Designing a nanobody against a DUF1801 protein

The target is a DUF1801 domain-containing protein from an Anaerolineales bacterium, and the sequence used may be one domain of it. The site is a patch of strands with neighboring loops and a short helical stretch.

Target sequence: MPDDQWLSTLQNLHDQDKTSREVSEAVEKAPNPADHAALLLRQCRTHELLRQVQKIMLNGGGVLKIYDKTNEYDEAIVLMWKGPISAAQKPKSLKDVEHFISVGANGKGVWVNDALLSEPTAEALKTAILTVCKQLPTKANRK

Starting nanobody: DVQLVESGGGLVQPGGSLRLSCAASESLFHIIFMAWYRQGPGEQRELVAVIDDVGDTGYADSVKGRFTISRDNAKNMVYLLMSNLRPEDTAVYYCNRKGGNPWGQGTQVTVSS

Computed backbone of the complex, before any changes:
Amino acid sequence: MPDDQWLSTLQNLHDQDKTSREVSEAVEKAPNPADHAALLLRQCRTHELLRQVQKIMLNGGGVLKIYDKTNEYDEAIVLMWKGPISAAQKPKSLKDVEHFISVGANGKGVWVNDALLSEPTAEALKTAILTVCKQLPTKANRK
Amino acid sequence: DVQLVESGGGLVQPGGSLRLSCAASESLFHIIFMAWYRQGPGEQRELVAVIDDVGDTGYADSVKGRFTISRDNAKNMVYLLMSNLRPEDTAVYYCNRKGGNPWGQGTQVTVSS
């Protein structure tokens, strides 16, 4: 066996062991549920995408609110408004919230309203948001 | 989908009180807005009260000051405390998320004079 092949084999054994131990340590040190939820929502670009919906579809109407669950482990961002898309208003109280898009993360993943995303990605979130938006005119009585 | 089961209804005299309960089949964590609705005889279902995940509330004008909504996420429960009940509060009461699931069976509240 040539020396360069011998040295490369030793290096590969070292790297494989190091990688295996690093994976085991990362699993043991998994972030707490609140940090994990914030990571998933950032990975989906949640705040940016909901702000774009607000700016473009709602013409700057409505309000975004960040919710920290009482369990401290989970997080959600909710765009909520009163009135039709073309004349969206900021609700004065919760009774005035007629429509909302809520994006939240928990131990199962990322949810848009009642639907769990197939994967926690910005593309999956865009698709789910659009599905909610397309239902709004036909769902006016489902307050 | 979360399954929601209403209970605590009954027959009560005007001025009386009842506490309705709503049990969820799984965690309410991802459900930001929980609400109580009611449907009187021959009427459309109407919003009664709403609560968000941080405890902010909203009430229909007809019940404001008399009804109190609350939630306990640890127990997967939502409650409606009804005080100073009136005959016009007679209805089937439903718990649901805003924008919600299929409706459950509800719980009958009857206020008879």

All structures and binding outcomes here are computed estimates, and none has been measured. Residues are numbered sequentially along each chain, without an antibody numbering scheme. Each step mutates the parent sequence, meaning the best design so far, and is compared with it. Mutated positions belong to the binder, and the residues they contact belong to the target.

1. What happens with F to L at position 29 and H to N at position 30? In CDR1, F29 rests against the target's K69 and D74, and H30 against W111. Predicted affinity is lower, so the parent sequence stays. No reliable bound arrangement emerges. Both mutations replace a ring with a smaller side chain, which may cost contact surface.

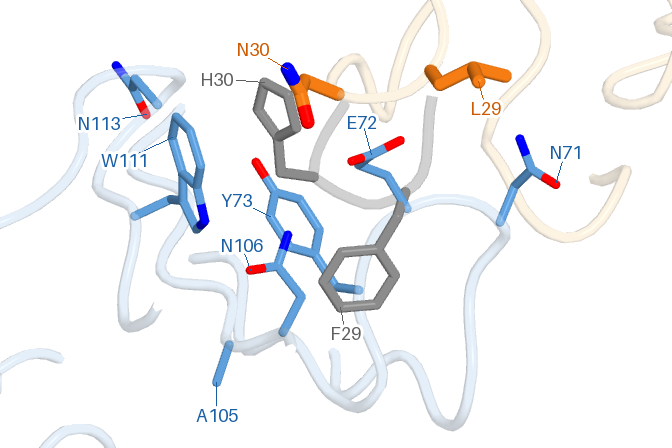
F to L at position 29 and H to N at position 30 near target E72, Y73 and W111, with old side chains gray, new ones orange and target residues blue. The close-ups each come from a single predicted structure, whose polar contacts are dashed; the text counts only contacts that most of the models share.

2. How does CDR2 respond to D to Y at position 52 and Y to H at position 59? D52 forms a salt bridge with target K65, hydrogen-bonds to Y67 and lies against Y67 and L94, while Y59 only grazes K95. The pair is predicted to be damaging and is dropped. The binding mode becomes uncertain, plausibly because tyrosine is bulkier than aspartate and cannot keep the salt bridge.

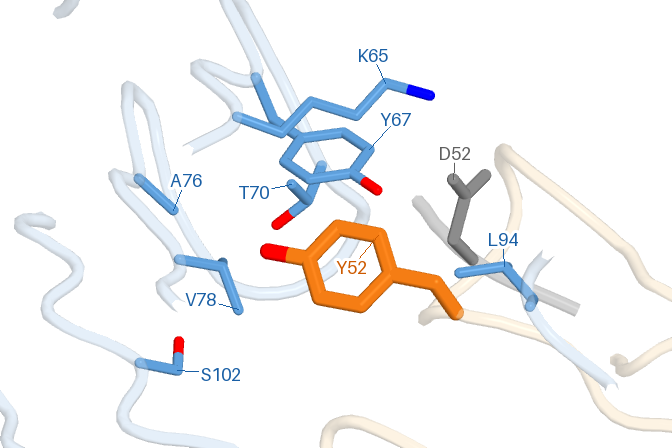
D to Y at position 52, with target K65, Y67 and L94.

3. What follows from I to R at position 32 and D to V at position 52? I32 sits on target Y67 and V78, and D52 has its bonds to K65 and Y67. Predicted affinity is much lower, and neither mutation is kept. The model cannot place this binder with confidence. Arginine probably suits the hydrophobic patch poorly, and valine's side chain can make neither of aspartate's polar bonds.

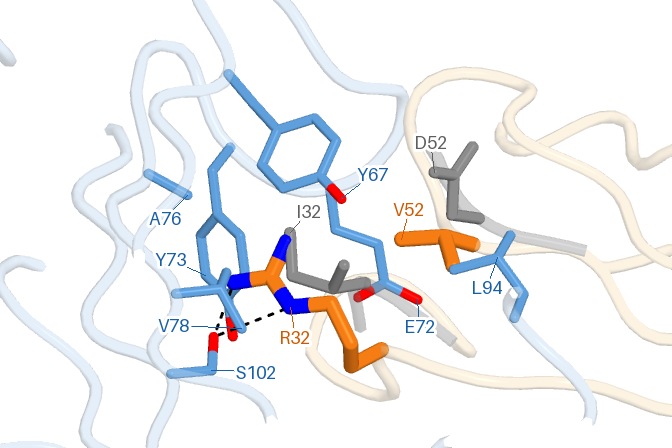
I to R at position 32 and D to V at position 52, with target Y67, V78 and L94.

4. What is the effect of F to R at position 33, D to L at position 56 and R to Y at position 97? F33 lies among target V78, M80, L94 and F100. D56 pairs with K65 and touches L94, while R97 in CDR3 pairs with D114. This step is predicted to be severely damaging and is discarded. It yields no dependable complex. Putting a charge into a hydrophobic cluster and removing salt bridges could each contribute.

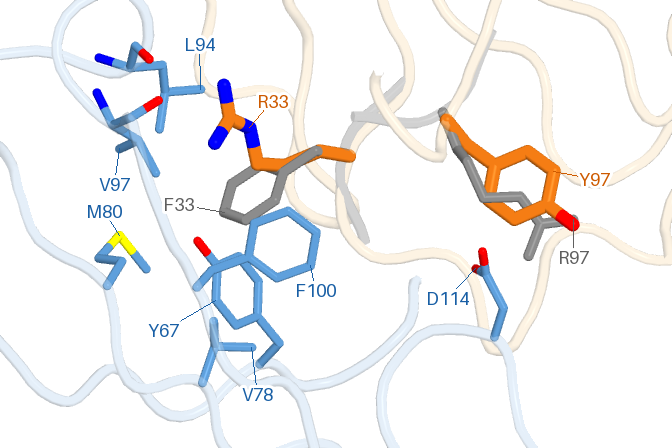
F to R at position 33 and R to Y at position 97, overlaid on the parent's pose with target M80, L94, F100 and D114.

5. How do F to Q at position 33 and G to D at position 100 fare? F33 occupies the same hydrophobic cluster, and G100 in CDR3 has no consistent partner. The parent sequence remains, because predicted affinity is far lower. Again the binder finds no convincing placement. Polar glutamine is probably a poor substitute for a ring among nonpolar side chains, though the new aspartate may also matter.

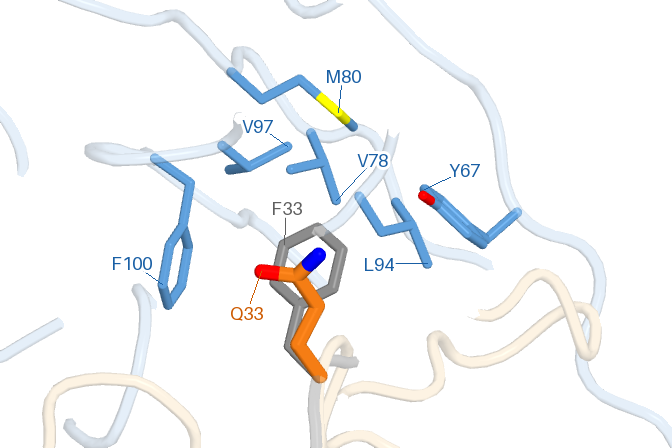
F to Q at position 33, overlaid on the parent's pose with target V78, M80, L94 and F100.

6. What about F to L at position 29 with G to E at position 100? F29 contacts target K69 and D74, whereas G100 has no steady contact. The combination is predicted to be damaging and is set aside. L29 only brushes N71 and E72, the binder's E100 finds no partner, and its D56 leaves L94. A looser fit may explain the result.

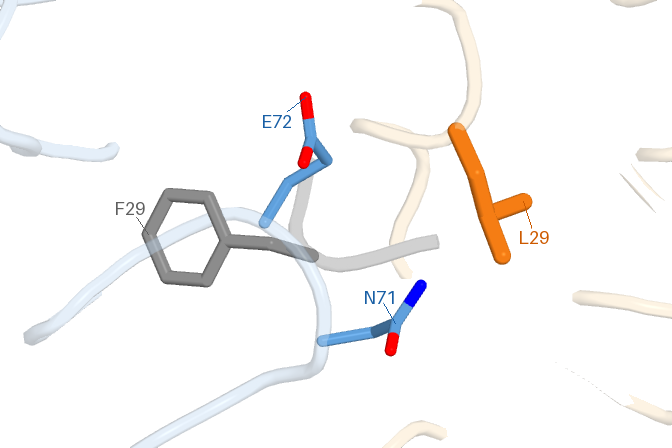
F to L at position 29 near target N71 and E72, with the parent overlaid on the new pose.

7. What comes of T to Y at position 57 and R to N at position 97? T57 in CDR2 is at the very edge of target L94, and R97 forms a salt bridge with D114. Predicted affinity is much lower, so the parent sequence is unchanged. No trustworthy binding geometry is found. Short, neutral asparagine cannot reproduce the charge pair, which is a likely cause.

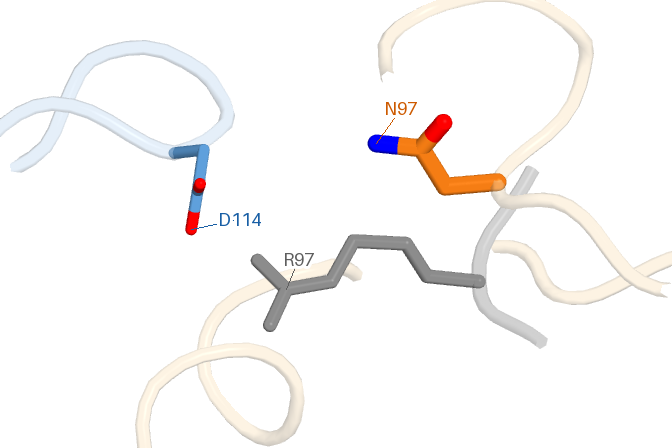
R to N at position 97, with target D114.

8. How does CDR1 take L to I at position 28 and F to L at position 29? L28 skims target K69, and F29 lies against K69 and D74. This variant has lower predicted affinity and is not retained. I28 has no stable contact, and L29 settles against N71 and E72. The binder's H30 gains D114, but its D56 loses L94. Leucine at position 29 is common to steps 1, 6 and 8, making it a suspect, although it is never tested alone.

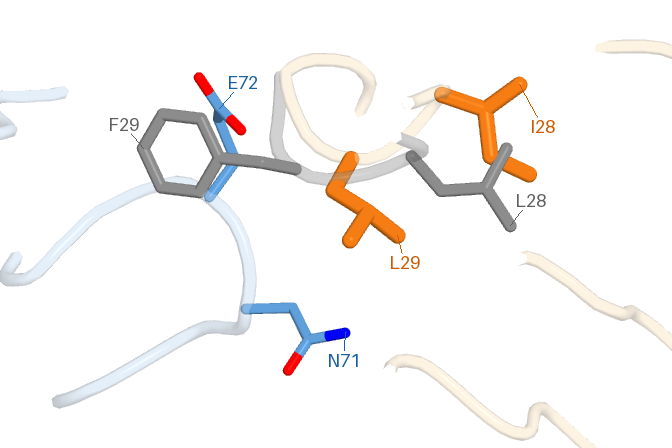
L to I at position 28 and F to L at position 29 near target N71 and E72, with the parent overlaid on the new pose.

9. What results from T to Y at position 57 and G to Y at position 100? T57 has slight contact with target L94, and G100 has no regular partner. The pair is predicted to be tolerated, with affinity about the same, and the parent sequence stays. Y57 still just grazes L94, while the binder's Y100 lies against target F100 and hydrogen-bonds to N113. Elsewhere, H30 gains D114, V54 gains T70 and D56 loses L94, so gains and losses may cancel. Tolerance of Y57 here points to position 97 as the problem in step 7.

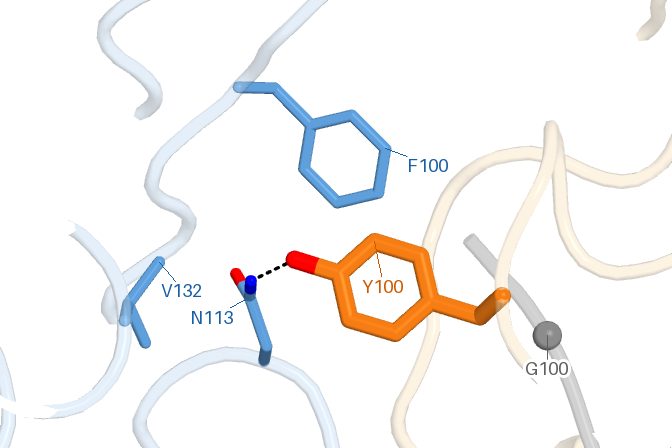
G to Y at position 100, with target F100, N113 and V132.

10. What do H to Q at position 30 and D to T at position 56 do? H30 rests on target W111, and D56 pairs with K65 while touching L94. They are predicted to be strongly damaging and are left behind. The bound arrangement is unresolved. Losing a ring against tryptophan, a charge beside lysine, or both could be responsible.

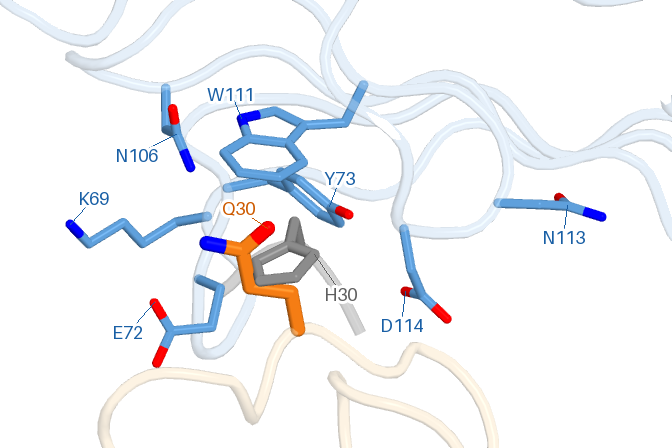
H to Q at position 30, with target E72, Y73, W111 and D114.

11. Where do G to D at position 58 and G to Y at position 100 lead? G58 in CDR2 makes only glancing contact with target L94 and K95, and G100 has no steady contact. Predicted affinity is higher, and this becomes the parent sequence. D58 lies against L94 and K95 and hydrogen-bonds to their backbone and to S93. The binder's Y100 contacts target F100 and bonds to N113. The binder shifts, adding hydrogen bonds from H30 to E72 and from D53 to N71, while F33 loses V78 and D52 and D56 lose some packing. Since Y100 brings no net gain in step 9, D58 is the likelier driver, perhaps because a carboxylate suits the backbone NH groups at the start of a helix. The two may also cooperate.

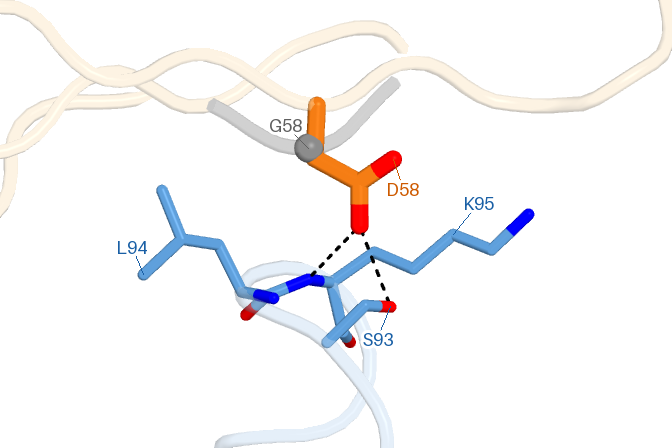
G to D at position 58, with target S93, L94 and K95.

12. How does the design handle I to M at position 31, T to R at position 57 and R to L at position 97? I31 lies against target F100, N113 and D114, T57 grazes L94, and R97 pairs with D114. The set is predicted to be damaging and is not carried forward. M31 and R57 keep the old contacts, but L97 merely brushes target F100. Hydrogen bonds from the binder's N73 to N71 and its Y100 to N113 also disappear. The missing salt bridge is a likely cause, consistent with steps 4 and 7.

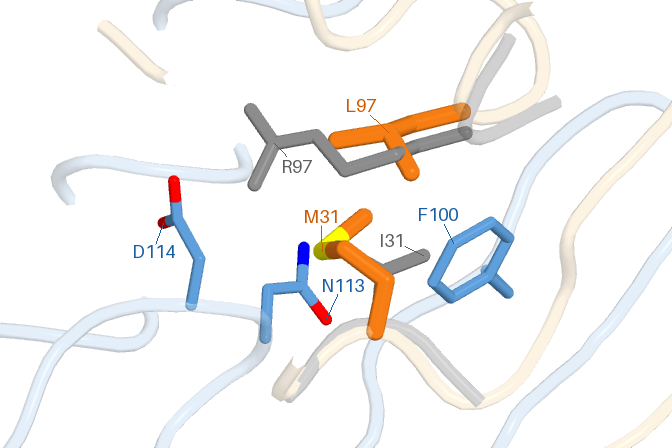
I to M at position 31 and R to L at position 97, with target F100, N113 and D114.

13. What happens with I to F at position 32 and V to A at position 54? In this parent sequence, I32 touches target Y67, and V54 touches Y67 and T70. The step is predicted to be advantageous, and both mutations are kept. F32 reaches Y67, T70, V78 and S102, while A54 retains Y67. The binder's D53 gains contact with E72, although its H30 and D52 lose hydrogen bonds to E72 and Y67. The ring probably fills the space over the strands better, and alanine may make room for it.

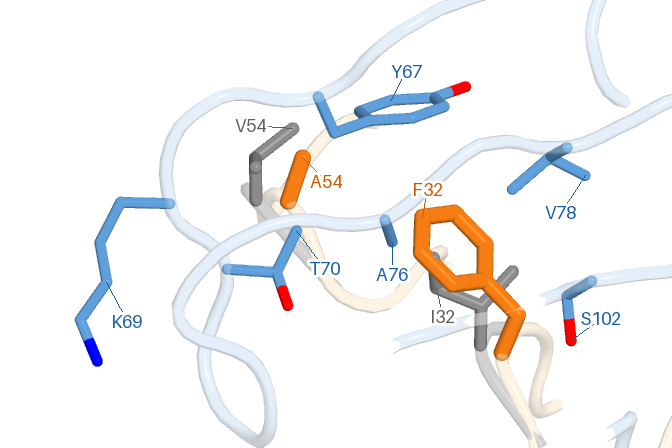
I to F at position 32 and V to A at position 54, with target Y67, T70, V78 and S102.

14. What follows from F to K at position 29, K to P at position 98 and N to D at position 101? F29 now rests on target E72, K98 hydrogen-bonds to the backbone of target V97, and N101 skims N141. With higher predicted affinity, this variant becomes the parent sequence. K29 stays against E72, P98 lies against target E98, and D101 has no stable contact. The binder's G99 gains a backbone-to-backbone hydrogen bond with target E98, F32 gains Y73 and F33 regains V78, while Y59 loses a backbone bond to K95. Proline may hold CDR3 in a useful shape, and lysine may suit the acidic E72, but their contributions cannot be separated.

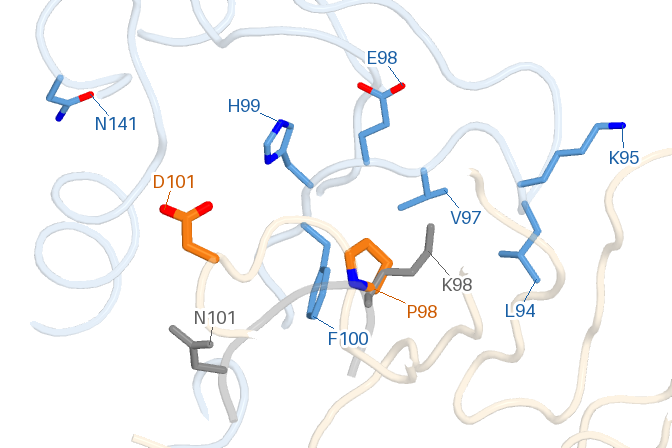
K to P at position 98 and N to D at position 101, with target V97, E98 and N141.

15. What is the effect of F to Y at position 32, F to Y at position 33 and D to N at position 58? F32 contacts target Y67, T70, Y73, V78, F100 and S102, and F33 contacts V78, M80, L94, V97 and F100. D58 bonds to S93 and the backbone of L94 and K95. Predicted affinity is far lower, and the parent sequence stands. No credible complex is modelled. The added hydroxyls may crowd tightly fitted spaces, and neutral asparagine may hold the target's backbone less well.

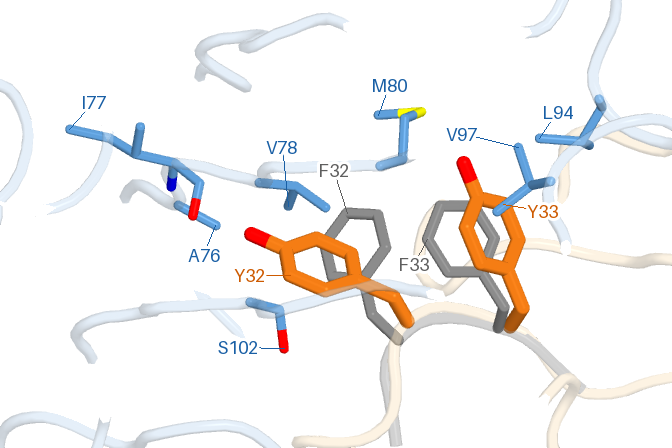
F to Y at positions 32 and 33, overlaid on the parent's pose with target V78, M80, L94 and S102.

16. How do F to N at position 32 and G to W at position 99 fare? F32 spans the patch around target Y67, Y73 and V78, and G99 bonds through its backbone to target E98. The mutations are predicted to be highly damaging and are dropped. The binder's placement becomes uncertain. Small, polar asparagine probably leaves the patch unfilled, while bulky tryptophan may distort CDR3.

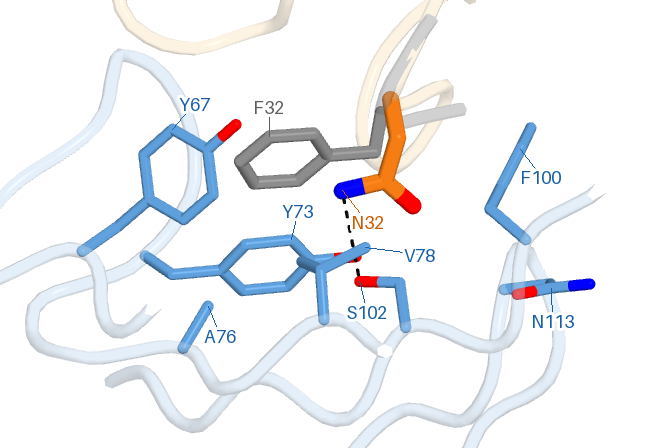
F to N at position 32, with target Y67, Y73, V78 and F100.

The best design overall comes from step 14 and carries the mutations of steps 11, 13 and 14. Its predicted affinity is far higher than that of the starting nanobody, and its interface is modelled with confidence.

Final sequence: DVQLVESGGGLVQPGGSLRLSCAASESLKHIFFMAWYRQGPGEQRELVAVIDDAGDTDYADSVKGRFTISRDNAKNMVYLLMSNLRPEDTAVYYCNRPGYDPWGQGTQVTVSS

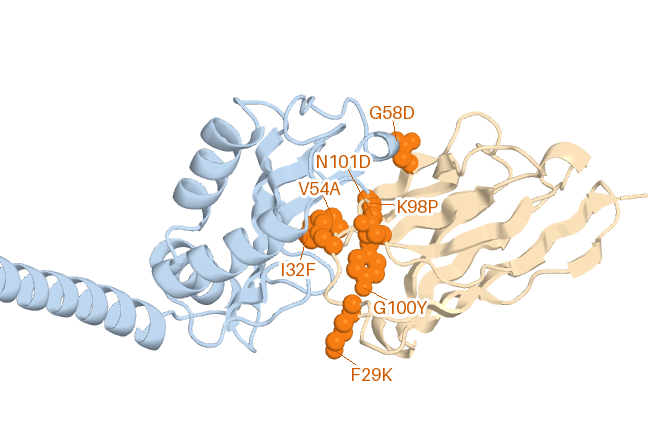
The final complex, with the target pale blue, the binder pale orange and side chains that differ from the start as orange spheres.

The predictions favor a hydrophobic center with polar anchors around it, though every step changes several residues, so individual preferences are inferences. Phenylalanines at binder positions 32 and 33 cover the target's Y67, Y73, V78, M80, L94 and F100. Around them, the binder's D58 holds the segment from S93 to K95, its R97 pairs with D114, its H30 rests on W111, and its D53 bonds to the loop from T70 to E72. The binder's P98 and G99 meet target E98, and the best design also has lysine at 29, alanine at 54, tyrosine at 100 and aspartate at 101, whose separate value is uncertain.

The predictions argue against charged or polar residues, even tyrosine, at binder positions 32 and 33, and against neutral replacements for R97. Variants with leucine at 29, or without H30, D52 or D56, also have lower predicted affinity, although those two aspartates no longer pair with target K65 in the final model.